# A minibinder against the UPF0251 protein METEAL_19540

The binder covers a surface of the bacterial UPF0251 protein METEAL_19540 where an exposed β-strand runs beside a hydrophobic patch, bordered by helices and charged side chains. All structures here are computed, and each outcome reflects a predicted interface score rather than a measured affinity.

Target: MPRRPCCKRVEELPGVRYFKPRGVPLADLEEVSLAFEELEALRLAHQEGLYQQEAAERMGVSRATFGRVLDAAHRKITRALVGGLALRIEGGAYTLE

Starting binder: QNLSAGLSPSERLESLIRGTLFVEERRRLRRENGGLSPELIREARERAERMLEEVKRRFEVIQ

This is the structural model for those sequences.
Amino acid sequence: MPRRPCCKRVEELPGVRYFKPRGVPLADLEEVSLAFEELEALRLAHQEGLYQQEAAERMGVSRATFGRVLDAAHRKITRALVGGLALRIEGGAYTLE
Amino acid sequence: QNLSAGLSPSERLESLIRGTLFVEERRRLRRENGGLSPELIREARERAERMLEEVKRRFEVIQ
């Protein structure tokens, strides 16, 4: 069932591709993929310090959608850090603006 | 003016990780205590900073 396809606005792409445990080759690590819109939600919330309503407007999504994207991002970061996994920043449904 | 100016890619990621850890520690303390207080919020921030220092020792950025 289609629910919404809409691309989310992202203002910057990252210069960082991977964040991983020291001393373990990438080939030996399980990866968590963080979508570009998930990184953008983190940037707006934590780097720019925007409230969810304003951040959602910047991304062209509802406040509820922003909250879900941000929650997913937090879970992925936490999973990677606790589990000692690589974090790969890639993909997603976004428009670069 | 100088918020993001001059920040390296790894420093920007560090900021995002700090925010994530703070949110997660607030959630944990809220669950454990049935709510939050100013003291618990301060504790969450302190825990997040200690955890961030550990993350910086254990993890690295690859470009």

The binder has two helices and a short terminal strand. Its first helix sets L13, L16, I17 and T20 against target F19, L39, L42, H74 and I77, while its R12 and R27 form salt bridges with target E12 and D71. Its strand, F59 to I62, pairs with the target's strand.

## 1. R27L and E60D

This mutant is far inferior to the start by the score. Leucine cannot keep the salt bridge to target D71, and aspartate shortens the side chain that reaches target K20 and R22. The binder is not placed reliably, so its new contacts are unknown.

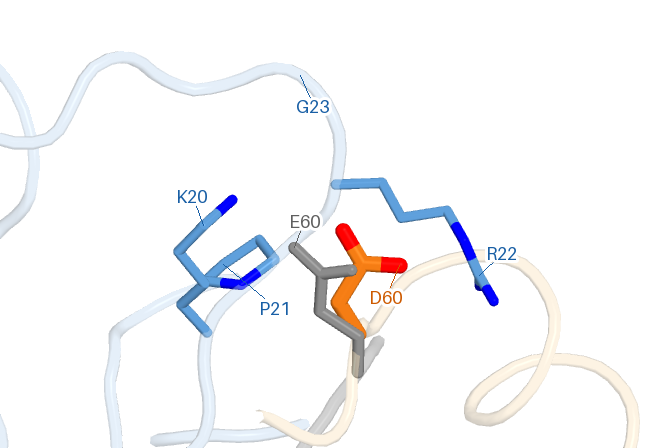
E60D near target K20 and R22, with the old side chain gray, the new one orange and target residues blue. Here and below, any dashes link polar atoms that lie close in one sampled model; some don't hold up in repeat predictions, and the text doesn't count them.

## 2. S4T, R27V, F59H and E60Q

These changes bring a large predicted loss and no dependable model of the complex. Binder F59, packed against target F19, K20, P21 and L81, becomes more polar, while positions 27 and 60 lose their charges. Binder S4 only grazes target Q47, making it a less likely cause.

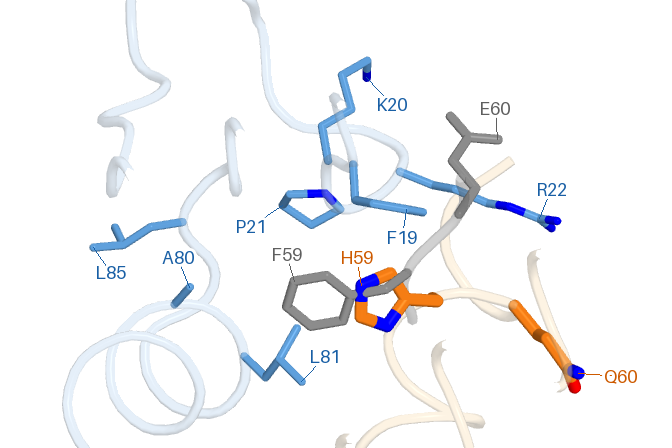
F59H and E60Q beside target F19, K20, R22 and L81.

## 3. T20L, F59V, V61M and I62Y

The mutant badly underperforms in silico. It enlarges the helix residue facing target H74 and I77 and reshapes most of the binder's strand, removing one ring and adding another. Poor fit is plausible, but the placement is too uncertain to show where.

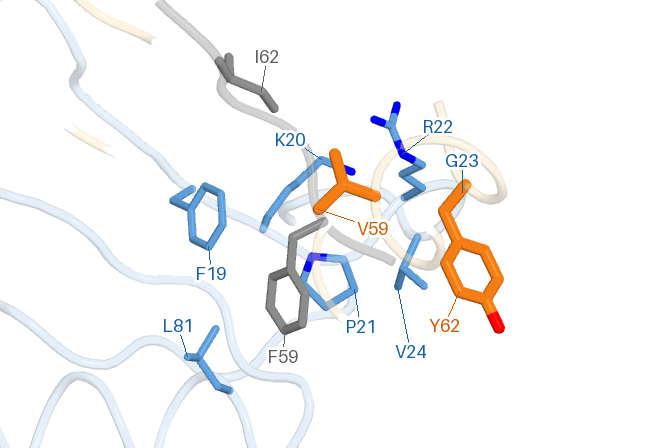
F59V and I62Y, laid onto the earlier design's pose, near target F19, K20 and L81.

## 4. I17M and V61K

Together these are predicted to impair binding severely, and no clear binding mode emerges. Both original residues rest on target F19, with binder V61 also meeting target V16. Lysine would bring a charge onto this nonpolar surface, though the methionine may contribute too.

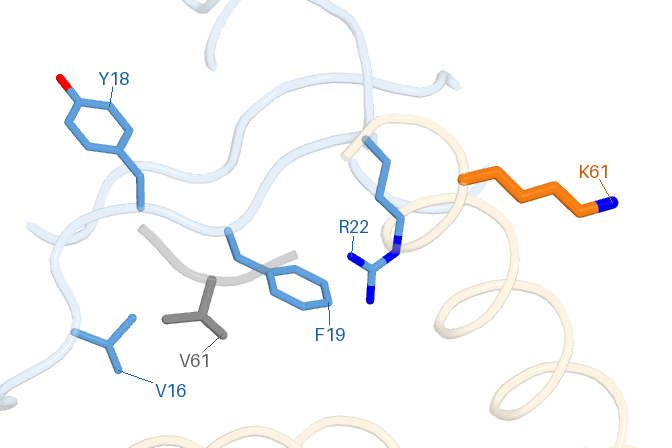
V61K, laid onto the earlier design's pose, beside target V16 and F19.

## 5. G19Q, V23T, V61Y and Q63T

The predicted loss is again large, with the binder's position unresolved. Tyrosine may be too bulky where valine meets target V16 and F19. The other changes add a side chain near target H46, a hydroxyl by target H74 and a shorter terminal residue by target V16.

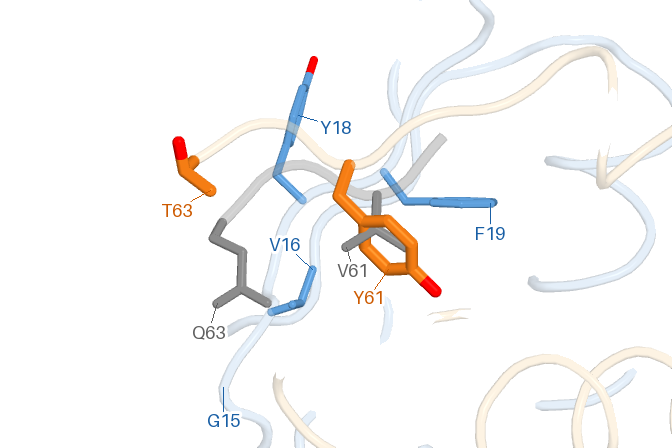
V61Y and Q63T near target G15, V16 and F19.

## 6. L16T and F59Y

This mutant is inferior by the score. Binder Y59 keeps the phenylalanine's contacts, reaches target G84 and L85, and hydrogen-bonds to the backbone of target A80 and L85. Binder T16 trades packing on target L39 for a hydrogen bond to target Q47, while binder I17 and V55 leave target F19. The added polar contacts apparently do not repay the lost hydrophobic ones.

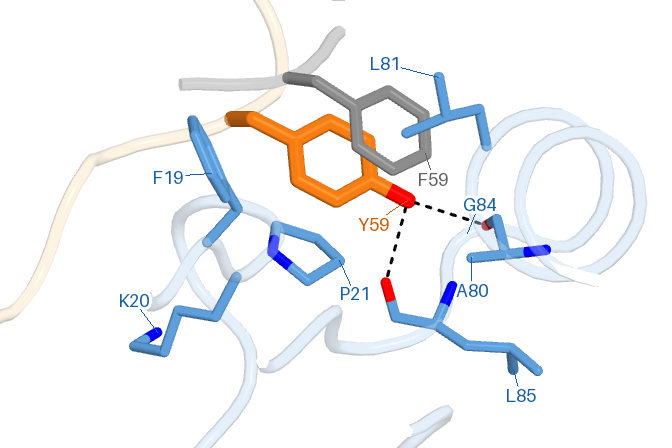
F59Y among target F19, A80, L81, G84 and L85.

## 7. V23S and E60D

The pair is expected to reduce affinity. Binder S23 largely withdraws from target H74. Binder D60 keeps a salt bridge to target R22 but loses target K20 altogether, including the main-chain hydrogen bond, and binder F59 loses its backbone bond to target R22. This suggests that the strand pairing loosens.

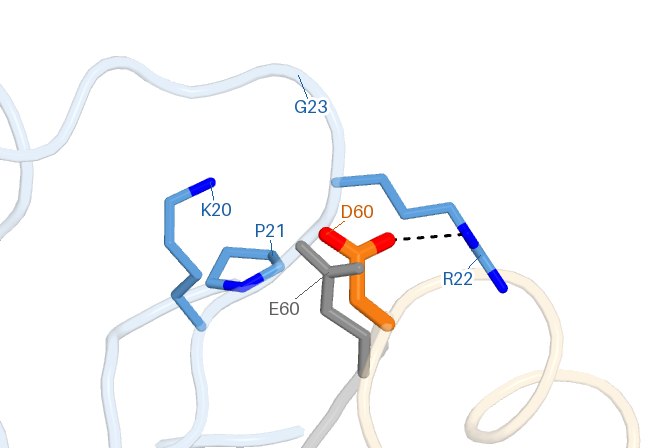
E60D alongside target K20, P21 and R22.

## 8. N2D and S15F

This mutant outperforms the start in silico and becomes the running best. The contacts do not explain why: binder position 2 has no lasting partner before or after, and F15 only brushes target H46, much as serine does. The gain comes even though binder E60 loses its salt bridge to target R22.

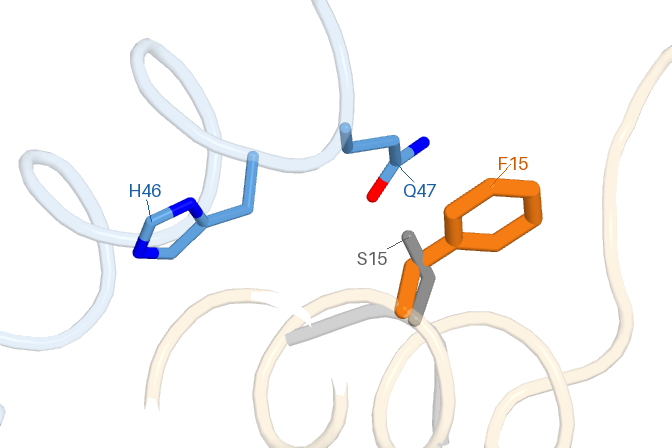
S15F near target H46 and Q47.

## 9. P9Q and V55W

Against the new running best, these changes give a large predicted loss. Binder position 9 shifts from target G15 to V16. Tryptophan keeps the valine's contact with target L81 but not with F19, and binder I17 and F59 also leave that ring. Despite new contacts elsewhere, the bulky side chain may be prying open the central packing.

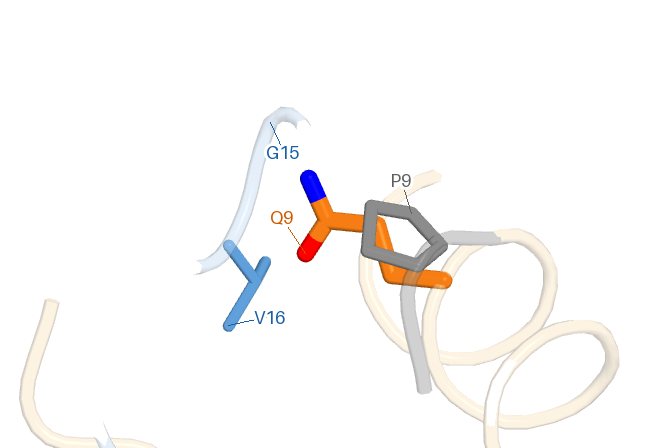
P9Q beside target G15 and V16.

## 10. G19Q and V61M

The mutant is far inferior by the score. Binder Q19 now lies against target H46, and M61 still covers target V16 and F19, but neighboring binder I62 loses a main-chain hydrogen bond to target R17. The longer methionine may disturb the strand, although the contacts hardly account for so large a drop.

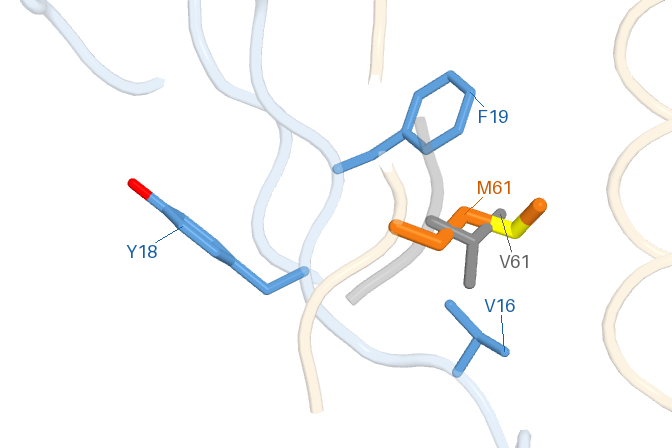
V61M next to target V16, Y18 and F19.

## 11. V55L and Q63D

These changes are expected to reduce affinity sharply. Like tryptophan, leucine at binder position 55 holds target L81 but loses target F19. Binder D63 gives up the glutamine's packing on target G15 and its backbone hydrogen bond to target R17. Either loss could matter.

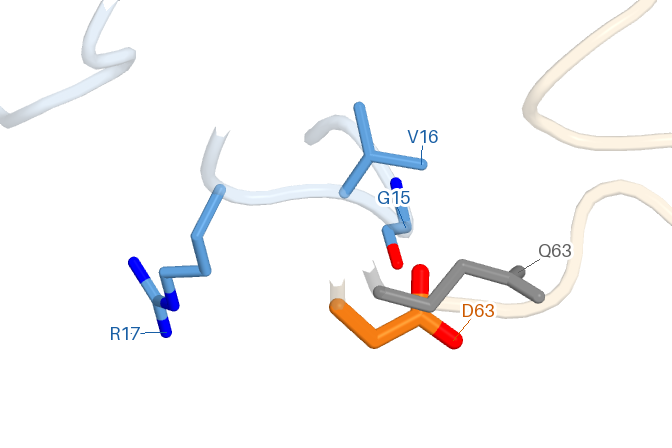
Q63D by target G15, V16 and R17.

## 12. E14L and E24L

The two leucines are predicted to improve binding, and both join the running best. Binder L14 reaches target F19, where glutamate has no stable contact, while L24 only skims target T78. Binder L13, R58 and F59 add contacts to target I89, L81 and A80, respectively. Removing charges beside the hydrophobic patch may let the helix settle better.

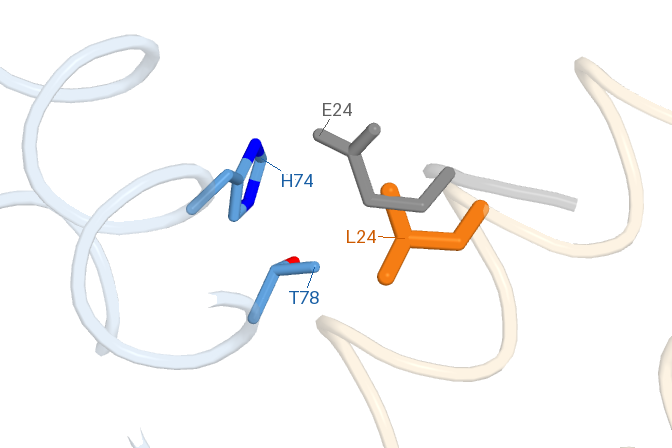
E24L near target H74 and T78.

## 13. S4A, S10A, L13F and V23A

This mutant is superior by the score, and all four changes carry forward. Binder F13 keeps the leucine's contacts with target F19 and I89 and extends to target V16 and L39. Binder I17 gains target I77, while binder L14 leaves target F19. The alanines make only glancing contact, with A23 giving up packing on target H74. The ring is a tempting explanation, but it is not tested alone.

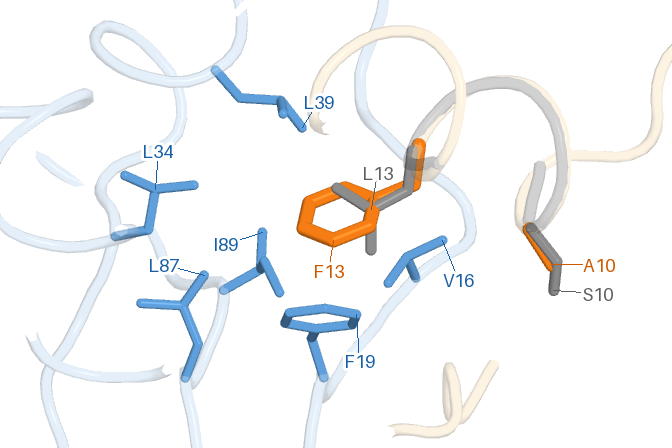
L13F and S10A with target V16, F19, L39 and I89.

## 14. I41V and E60V

The score is essentially unchanged, so the running best stands. Binder position 41 lies outside the interface. Binder V60 loses the salt bridge to target K20 but keeps the main-chain hydrogen bond and rests against target K20 and R22. Valine suits a β-strand far more than aspartate does, so backbone pairing seems to matter more here than charge.

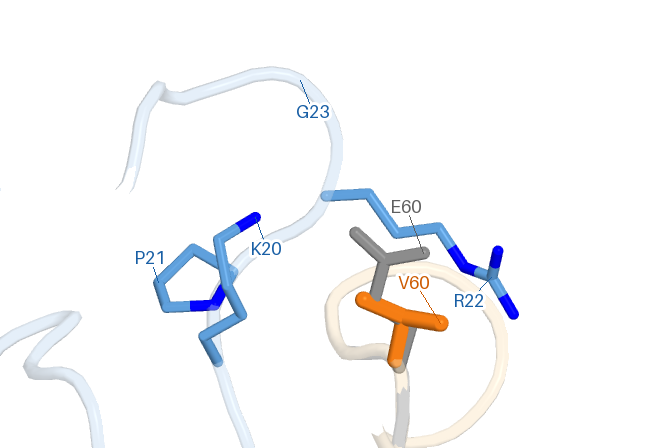
E60V beside target K20 and R22.

## 15. D2N and R27K

This mutant ties with the running best in silico and is not kept. Binder position 2 still has no steady partner, and K27 does not maintain the arginine's salt bridge to target D71. That bridge therefore looks dispensable in this background.

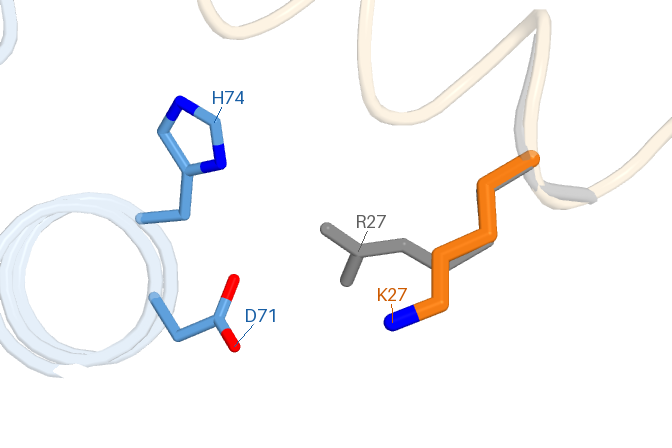
R27K near target D71 and H74.

## 16. L3K, P9K, L21I and F59D

A large predicted loss follows, with no trustworthy placement of the binder. Aspartate would put a charge where binder F59 nestles among target F19, P21, A80 and L81, which is probably costly. Binder L3 and L21 have little or no contact to lose, but replacing P9, which sits against target G15, could add to the damage.

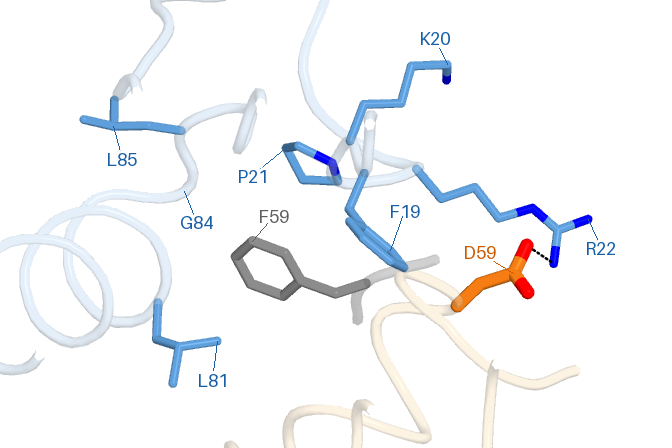
F59D among target F19, P21 and L81.

## 17. D2N and E46R

Predicted binding stays level, and neither change is retained. Binder N2 just grazes target Q47, and position 46 makes no lasting contact with either charge, consistent with both being peripheral.

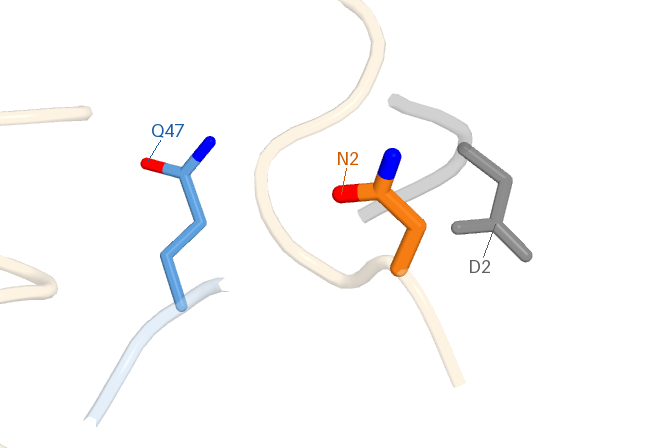
D2N near target Q47.

## 18. F13N, L24V, F59M and I62E

The mutant underperforms heavily in silico, leaving the bound arrangement uncertain. It removes both binder rings that meet target F19 and charges the residue lying on target Y18 and K20. Binder L24 has only marginal contact, so lost hydrophobic packing at the other sites is the likelier cause.

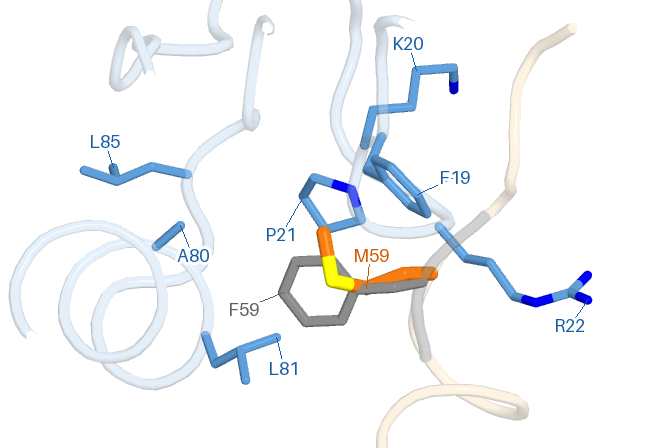
F59M with target F19, P21, A80 and L81.

## 19. F13L and F15M

These changes are about neutral by the score, and the running best stays. Binder L13 keeps target F19 and I89 but releases target V16 and L39, while binder L14 returns to target F19 and binder I17 leaves target I77. Binder M15 lies on target Q47, as F15 does in the running best. Neither ring appears essential, which cautions against crediting L13F alone for mutant 13.

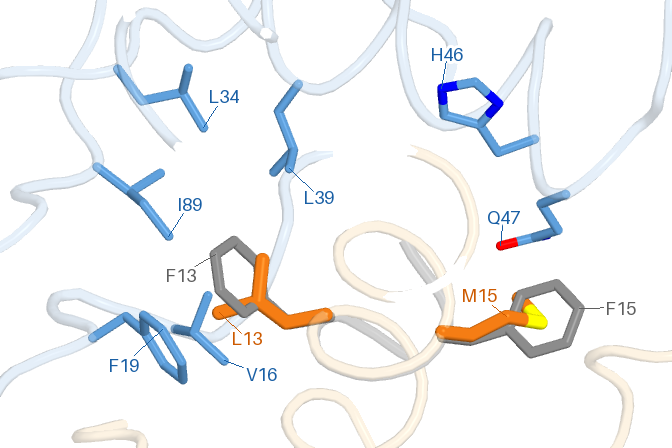
F13L and F15M near target F19, L39, Q47 and I89.

## The best design and what the target wants

Mutant 13 is the overall best, far superior to the start by the score and with a confidently predicted interface. It carries N2D, S4A, S10A, L13F, E14L, S15F, V23A and E24L.

Final binder: QDLAAGLSPAERFLFLIRGTLFALERRRLRRENGGLSPELIREARERAERMLEEVKRRFEVIQ

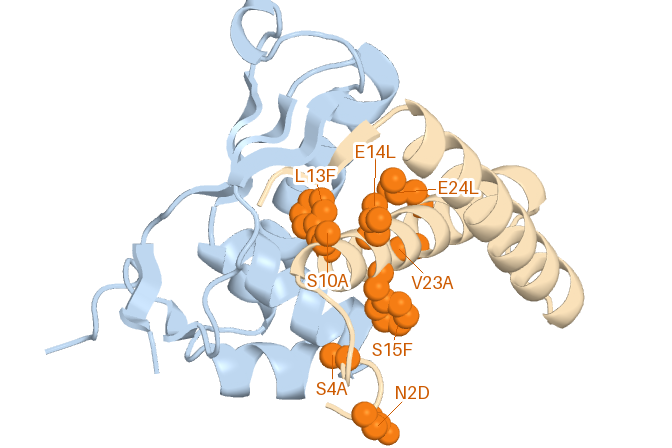
The final complex, with the target pale blue, the binder pale orange and side chains that differ from the start as orange spheres.

The predictions favor hydrophobic packing around target F19, next to a binder strand that hydrogen-bonds to the target backbone at R17, Y18, K20 and R22. On the binder's first helix, that means phenylalanine or leucine at 13, supported by L16, I17 and T20. Every gain includes replacing polar residues on this helix with nonpolar ones.

Toward the binder's C-terminus, the favored set is compact valines at 55 and 61, phenylalanine at 59 and isoleucine at 62. Every mutant altering one of these is a predicted loss, though always with other changes alongside. Position 60 accepts glutamate or valine, both of which preserve the pairing, and the salt bridges from binder positions 27 and 60 appear optional.

The predictions argue against extra bulk at binder positions 55 and 61, polar or charged side chains in the hydrophobic center, and aspartate at 60. New contacts at the rim do not seem to compensate for loosening the strand or uncovering target F19.